The target, a putative phage protein from Xenorhabdus bovienii: MKSLTLTIQKIIDIAKFAGLHIENQEIDTNAEFIIRKDVDVLQDDGSVYTGLVVFDAEYPEEGAMPIE

The starting design, an antibody Fv: VH: EVQLVESGPALVKPTQTLTLTCSFSGFSLSDSYVAVSWIRQPPGKALEWLALIQIDDDDDYITYSSSLKTRLTISKDTSKSQVVLTMTNMDPVDTATYYCARLAYIYSSGELVPYLWGRGTLVTVSS VL: QPVLTQPPSASGTPGQRVTISCSGSSSIIAINGISWYQQVPGTAPKLLIYGNNKRASGVPDRFSGSKSATSASLAISGLQSEDEADYYCAAYVKTGNPYTVFGGGTKLTVL

This is the structural model for those sequences.
């Protein structure tokens, strides 16, 4: 599987599709996040998560967020 | 369960090229993000990092130890679930146990750290 | 390459607290997270601590880590005979092309 790239606008669209109300944003909705498969993440409690992980495409060093 | 196993020759003559294989079980290198390092340890001495490969879809990101980079090549063989290290022009000072390790991201910082290590393979370089 | 410096040896008696230092330039220690590895003779290294102070799964809470601008420390409280091992600090450096640097190692003897 290829990595999946989402703009902030697309993330907002998904949230609205899910029925969430999204207030006015003052951020670049073209900024991108990347979802990668089978990424290993050492969590704060010492456990290892392996699965889908979201990164900020421009600043991946800001962290790795499990989404499963 | 994910496991890593190093394989290669136990004995290499000076000037020869060493080829080491890190074999993975419990996951596929295809369609996955995987980060792997090679680390060596001469008998009775400290750990020395050699190389990193980050496998991400169609792209591989590779870094080598600056002092050894002209002698090292790291690559992947996805069909065999393997990462391969070659080291040219071997010398007796390169006698060491060679480890491969899978790296994980640290949630809070996004830094990579070796967390799953193979058992290592001893390579002796001797005439 | 940057250097992480550890004392070559440390010792303690069962039940005591020992610390192992890891020093280096602030451009390495202050900026990057420090991890710690235990290596029992004849075995591969095992991750103990990552992100300065987080314990890997299965690591007893008598192991703890801390860091300042130029130094990191591994502390072992309630020292036990099975803690006799070599200990390495490490950092992942990503200013430029990323790499891992290991400290020189500390041989811990339990008396």
């Amino acid at each position: 599987m290829k990595s999946l790239t989402l703009t902030i606008q697309k993330i907002i669209d998904i949230a609205k599709f899910a029925g969430l109300h999204i207030e006015n944003q003052e951020i670049d909705t073209n900024a991108e996040f990347i979802i990668r498969k089978d990424v290993d993440v050492l969590q704060d409690d010492g456990s290892v998560y392996t699965g889908l992980v979201v990164f900020d495409a421009e600043y991946p060093e800001e962290g790795a967020m499990p989404i499963e | 369960e994910v496991q890593l196993v190093e394989s290669g020759p136990a004995l290499v003559k000076p000037t020869q090229t060493l080829t080491l294989t890190c074999s993975f079980s419990g996951f596929s290198l295809s369609d996955s993000y995987v980060a792997v390092s090679w680390i060596r340890q001469p008998p009775g001495k400290a750990l020395e990092w050699l190389a990193l490969i980050q496998i991400d879809d169609d792209d591989d990101y590779i870094t080598y130890s600056s002092s050894l980079k002209t002698r090292l090549t790291i690559s992947k063989d996805t069909s065999k679930s393997q990462v391969v290290l070659t080291m040219t022009n071997m010398d007796p000072v390169d006698t060491a146990t060679y480890y491969c390790a899978r790296l994980a991201y640290i949630y809070s910082s996004g830094e990579l750290v070796p967390y799953l290590w193979g058992r290592g393979t001893l390579v002796t370089v001797s005439s | 390459q940057p250097v992480l410096t550890q004392p070559p040896s440390a010792s303690g008696t069962p039940g005591q607290r020992v610390t192992i230092s890891c020093s280096g330039s602030s451009s390495i220690i202050a900026i990057n997270g420090i991890s710690w590895y235990q290596q029992v003779p004849g075995t591969a290294p095992k991750l103990l601590i990552y992100g300065n102070n987080k314990r890997a799964s299965g690591v007893p809470d008598r192991f703890s880590g801390s860091k300042s601008a130029t130094s990191a420390s591994l502390a072992i409280s309630g020292l036990q005979s099975e803690d006799e091992a070599d200990y390495y600090c490490a950092a992942y450096v990503k200013t430029g092309n990323p790499y891992t640097v290991f400290g020189g190692g500390t041989k811990l003897t339990v008396l």

The site centred on the target strand from Arg36 to Gln43, flanked by the N-terminus, residues Asp44 to Val48 and the stretch from Pro60 to Pro66. CDR-H3 paired with the strand backbone to backbone, CDR-H1 and CDR-H2 met its beginning and the N-terminus, and VL covered its far end. Numbering is sequential along each chain; binder residues are marked VH or VL, and unmarked ones are the target's. All structures and binding effects here were computed, not measured, and may be mistaken.

## Round 1

VH Y105L was predicted to perform on a par with the starting design. The tyrosine had rested against Val39, Phe55 and Ala64; leucine reached only Val39 but kept the backbone hydrogen bonds to Asp40 and Leu42. Meanwhile VH Leu29 gained a backbone hydrogen bond to Lys2, and VH Asp57 met Met1. The ring seemed dispensable, but the tyrosine stayed.

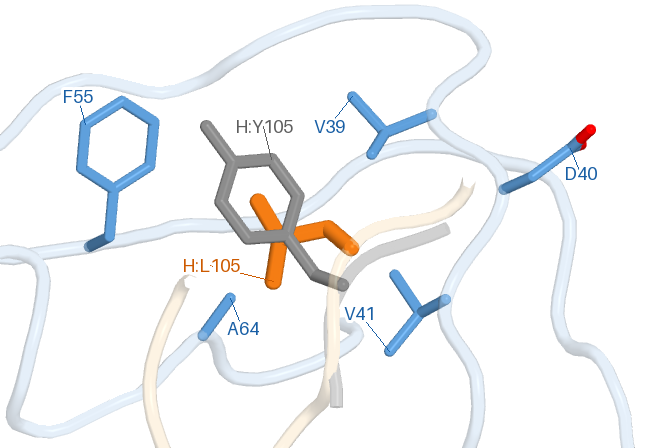
VH Y105L beside Val39, Phe55 and Ala64, with the old side chain gray, the new one orange and target residues blue. The close-ups each come from a single predicted structure, whose polar contacts are dashed; only those that persist from model to model count as bonds in the text.

## Round 2

VH D57G/Y105R had a looser predicted grip than the working design. No reliable pose emerged. Glycine removed a side chain that had lain against Lys2, and arginine brought charge to a hydrophobic patch; either could have been responsible.

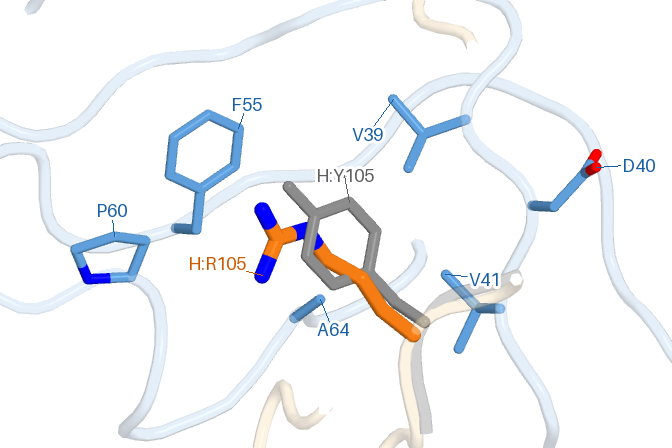
VH Y105R with Val39, Phe55, Pro60 and Ala64.

## Round 3

With VL K54R, the modelled binder appeared to match the working design. Lysine had simply leaned on Asp44, whereas arginine added a salt bridge. Surface ion pairs often earn little in competition with water, which may explain the tie. Lysine was retained.

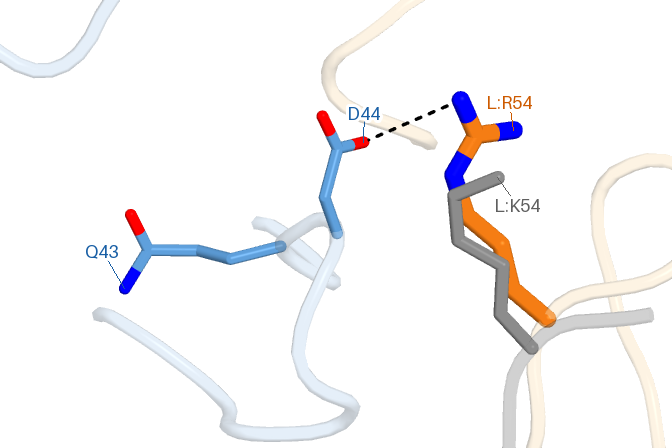
VL K54R next to Gln43 and Asp44.

## Round 4

VH A104N/Y115F was predicted to perform worse than the working design. The alanine had sat against Asp40 and Leu42, while the tyrosine touched Val48 and hydrogen-bonded to Asp40. Crowding by asparagine or loss of the hydroxyl might have hurt, but the complex was too uncertain to tell.

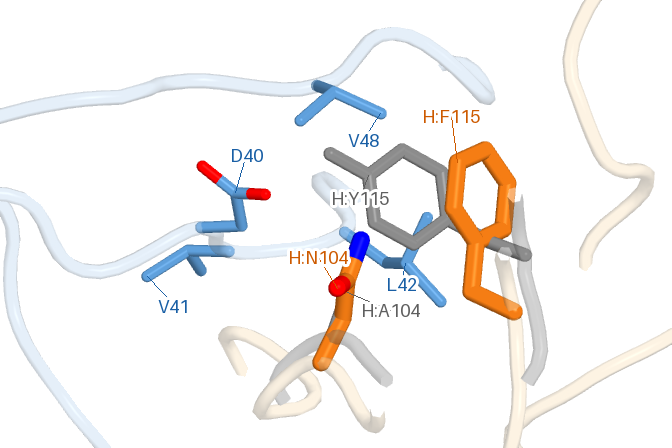
VH A104N/Y115F among Asp40, Val41, Leu42 and Val48.

## Round 5

VH S32Y loosened the predicted grip. Serine had nestled against Asp38 and hydrogen-bonded to it. Tyrosine gave no dependable pose, though its ring plausibly demanded too much room and held the hydroxyl too far out.

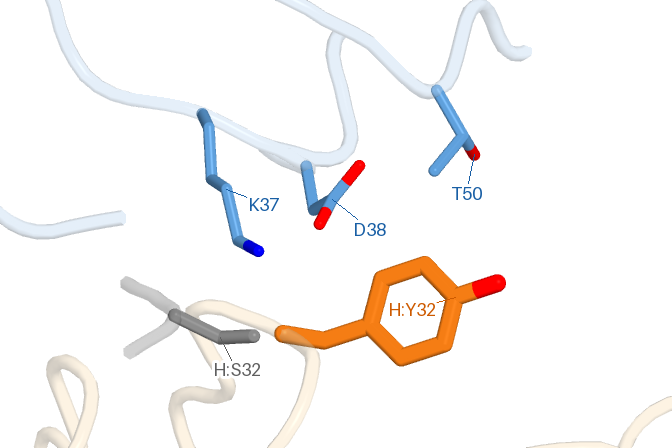
VH S32Y near Lys37, Asp38 and Thr50.

## Round 6

With VH D58T, computed binding stayed level with the working design. The aspartate's salt bridge to Lys2 disappeared and threonine found no lasting partner, although VH Asp57 picked up Met1. That bridge apparently mattered little, and the change was not kept.

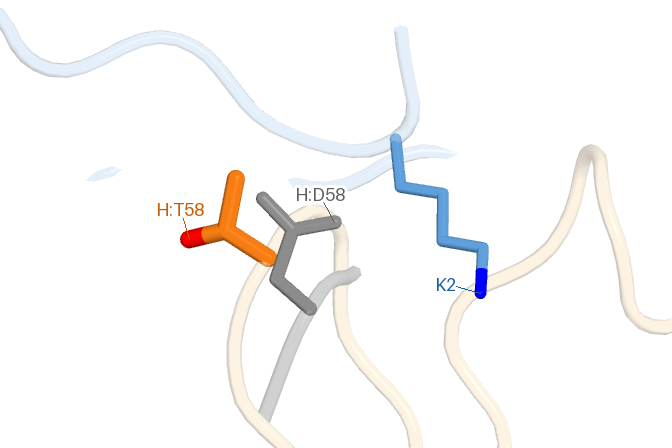
VH D58T alongside Lys2.

## Round 7

VH A104I/VL Y50M performed far worse than the working design in the prediction. The binder could not be placed with confidence. Isoleucine added branched bulk beside Asp40 and Leu42, while methionine replaced a tyrosine that had covered Leu42 and Gly46 and hydrogen-bonded to the backbone of Gln43 and Gly46. Both disturbed the surroundings of Leu42, so the blame could not be divided.

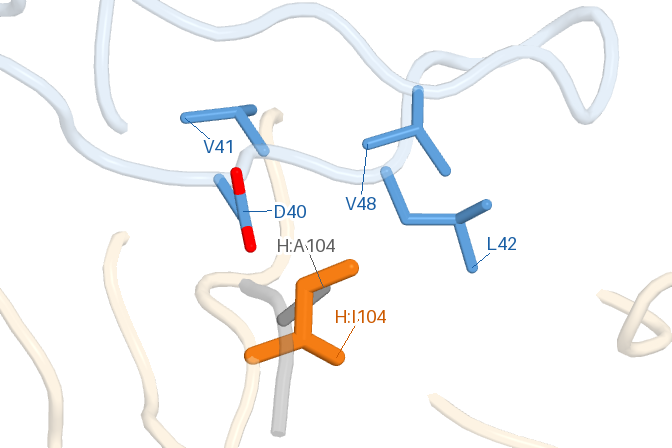
VH A104I against Asp40, Val41, Leu42 and Val48.

## Round 8

The VH D56W/S109Y variant's expected grip was looser than before. Tryptophan could not reproduce the aspartate's salt bridge to Arg36, and tyrosine enlarged a residue that had only grazed Glu61 to Gly63. Without a trustworthy pose, the cause remained open.

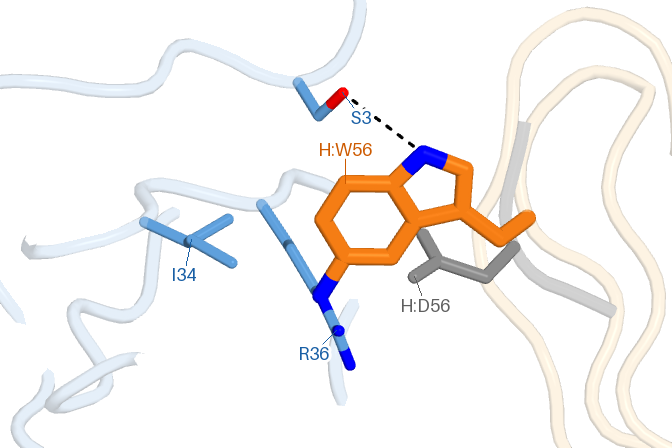
VH D56W with Ser3, Ile34 and Arg36.

## Round 9

With VH Y107E, the binder was predicted to outbind the working design by a wide margin. Glutamate preserved the tyrosine's packing on Val41 and Pro66 and its backbone pairing with Leu42. It added contact with Gln43, backbone pairing with Ala64 and a hydrogen bond to the Asp44 backbone, which presumably outweighed the nearby negative charge of Asp44 itself.

Elsewhere, the VH Leu29 and VH Asp57 contacts of round 1 returned, and VH Lys76 came close to the like-charged Lys2. Those returning contacts had accompanied a tie before, so the local hydrogen bonds seemed the likelier explanation. This became the working design.

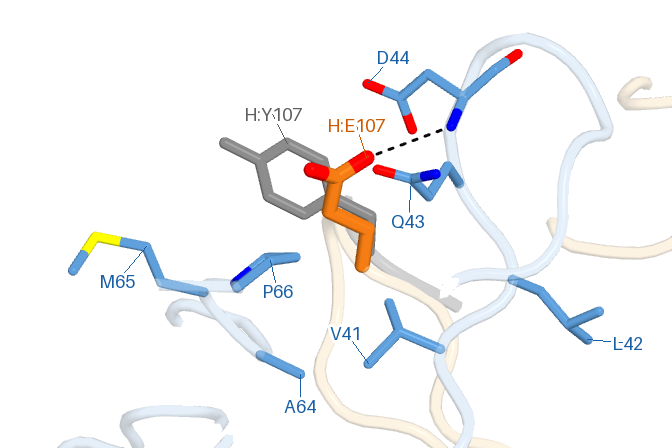
VH Y107E amid Val41 to Asp44 and Ala64 to Pro66.

## Round 10

VL K94R was predicted to perform better than the working design and was carried forward. Lysine had hardly reached Glu61, whereas arginine settled against it. No salt bridge appeared, so the broad guanidinium group probably helped by fitting more closely against this acidic helix.

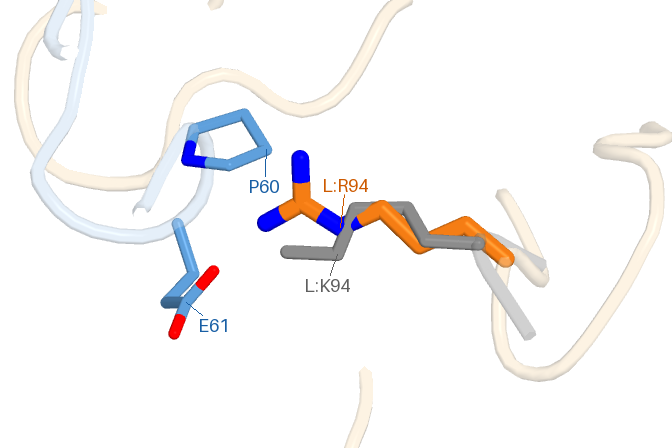
VL K94R by Pro60 and Glu61.

## Round 11

VH V113I left the modelled grip no tighter or looser. The extra carbon turned a glancing contact with Leu42 into proper packing, but that residue was already well covered, perhaps leaving little to gain. Valine stayed.

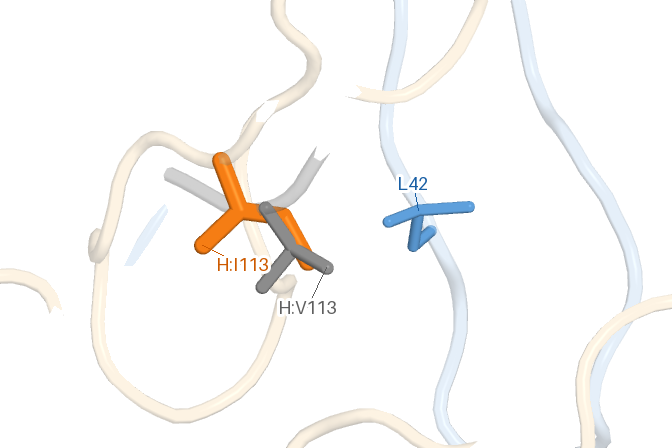
VH V113I beside Leu42.

## Round 12

With VH D56Y, the binder appeared to underperform the working design in the model. Tyrosine lay against Arg36 but gave up the salt bridge. Together with round 8, this suggested that an aromatic ring was a poor substitute for the charge.

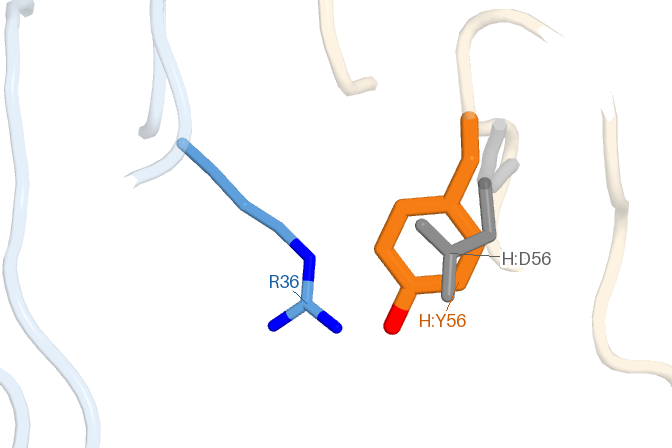
VH D56Y next to Arg36.

## Round 13

VH A104W was predicted to perform worse than the working design. Tryptophan added Val41 and Val48 to the alanine's contacts with Asp40 and Leu42, but VL Leu47 lost touch with Leu42. Bulk here seemed to disrupt the neighbouring fit, consistent with the paired changes in rounds 4 and 7.

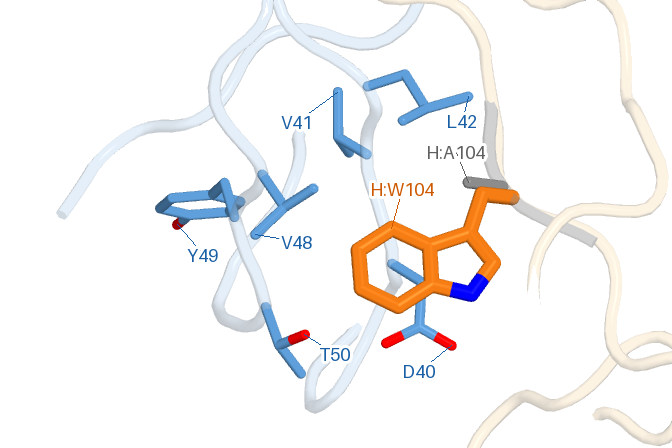
VH A104W with Asp40 to Leu42 and Val48 to Thr50.

## Round 14

VH S108T/VL A56I tightened the predicted grip, and both changes entered the working design. Threonine, like serine, only skimmed Asp44 and Glu61 to Gly63. The alanine had scarcely met Gly46, whereas isoleucine packed against Val48. That hydrophobic contact was the visible difference, but neither change was tested alone.

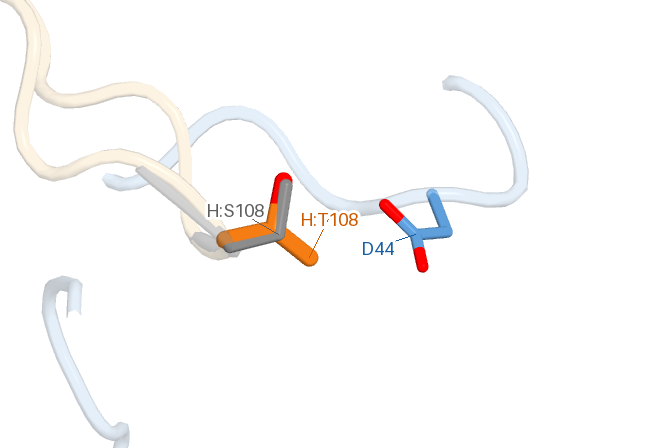
VH S108T near Asp44.

## Round 15

With VH T108Y, computed binding fell far below that of the working design. Where threonine had made only fleeting contacts, tyrosine packed on Met65 and paired with the Ala64 backbone. VH Tyr33 also gained a hydrogen bond to the Ser3 backbone, and VH Val113 met Leu42. However, VH Ser32 lost Asp38 and VH Leu29 lost Lys2, suggesting that the ring shifted the binder at the expense of CDR-H1.

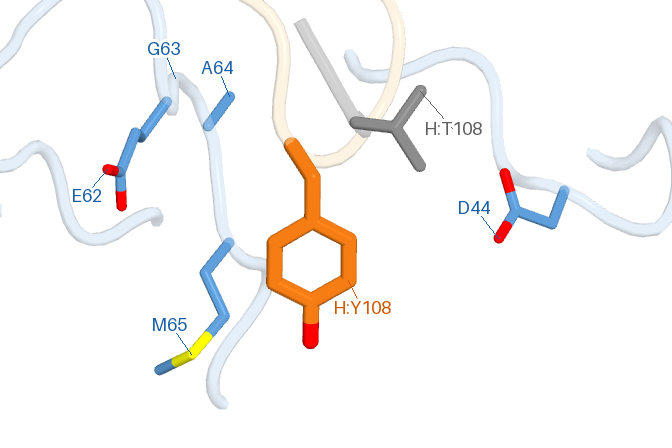
VH T108Y with Asp44 and Glu62 to Met65.

## Round 16

VH V113T/VL K54L was predicted to perform on a par with the working design and was not adopted. Threonine brushed Leu42 as valine had, and leucine took over the lysine's packing on Asp44. As in rounds 3 and 11, both positions looked tolerant.

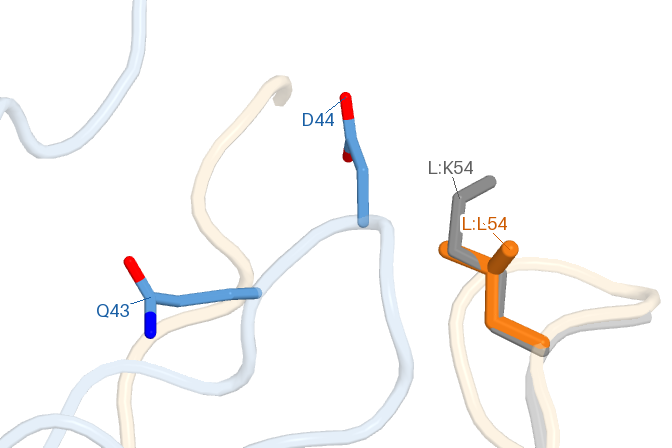
VL K54L beside Gln43 and Asp44.

## The final design

The best design came from round 14. It carried VH Y107E/S108T and VL A56I/K94R, had a confidently modelled interface and was predicted to bind far better than the start.

Its sequence: VH: EVQLVESGPALVKPTQTLTLTCSFSGFSLSDSYVAVSWIRQPPGKALEWLALIQIDDDDDYITYSSSLKTRLTISKDTSKSQVVLTMTNMDPVDTATYYCARLAYIETSGELVPYLWGRGTLVTVSS VL: QPVLTQPPSASGTPGQRVTISCSGSSSIIAINGISWYQQVPGTAPKLLIYGNNKRISGVPDRFSGSKSATSASLAISGLQSEDEADYYCAAYVRTGNPYTVFGGGTKLTVL

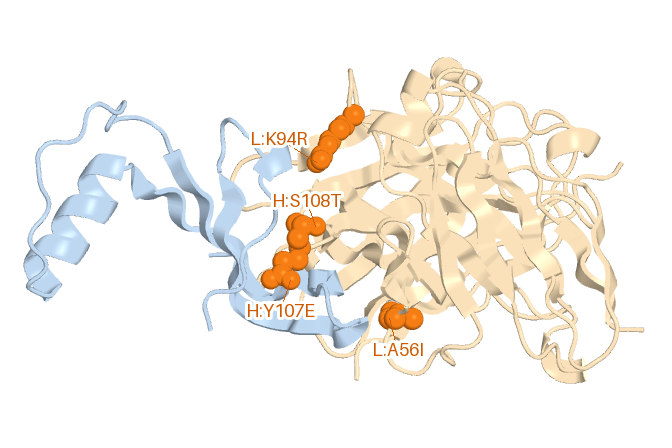
The final complex, with the target pale blue, the binder pale orange and the changed side chains as orange spheres.

The predictions favored a binder built on backbone pairing between CDR-H3 and the target's Asp40 to Leu42, with tyrosine or leucine at VH 105 over Val39. The clearest gain came from glutamate at VH 107, which extended the hydrogen bonding to Asp44 and Ala64. Around this core, they favored alanine at VH 104, serine at VH 32 facing Asp38, aspartate at VH 56 for Arg36 and arginine at VL 94 against Glu61. Less directly, they supported isoleucine at VL 56 on Val48 and keeping VL Tyr50 over Leu42, along with VH Arg102 and VH Tyr115 at Asp40.

They disfavored large aromatics at VH 32, 56, 104 and 108, even where these added contacts, and were indifferent to the substitutions tried at VH 58, VH 113 and VL 54.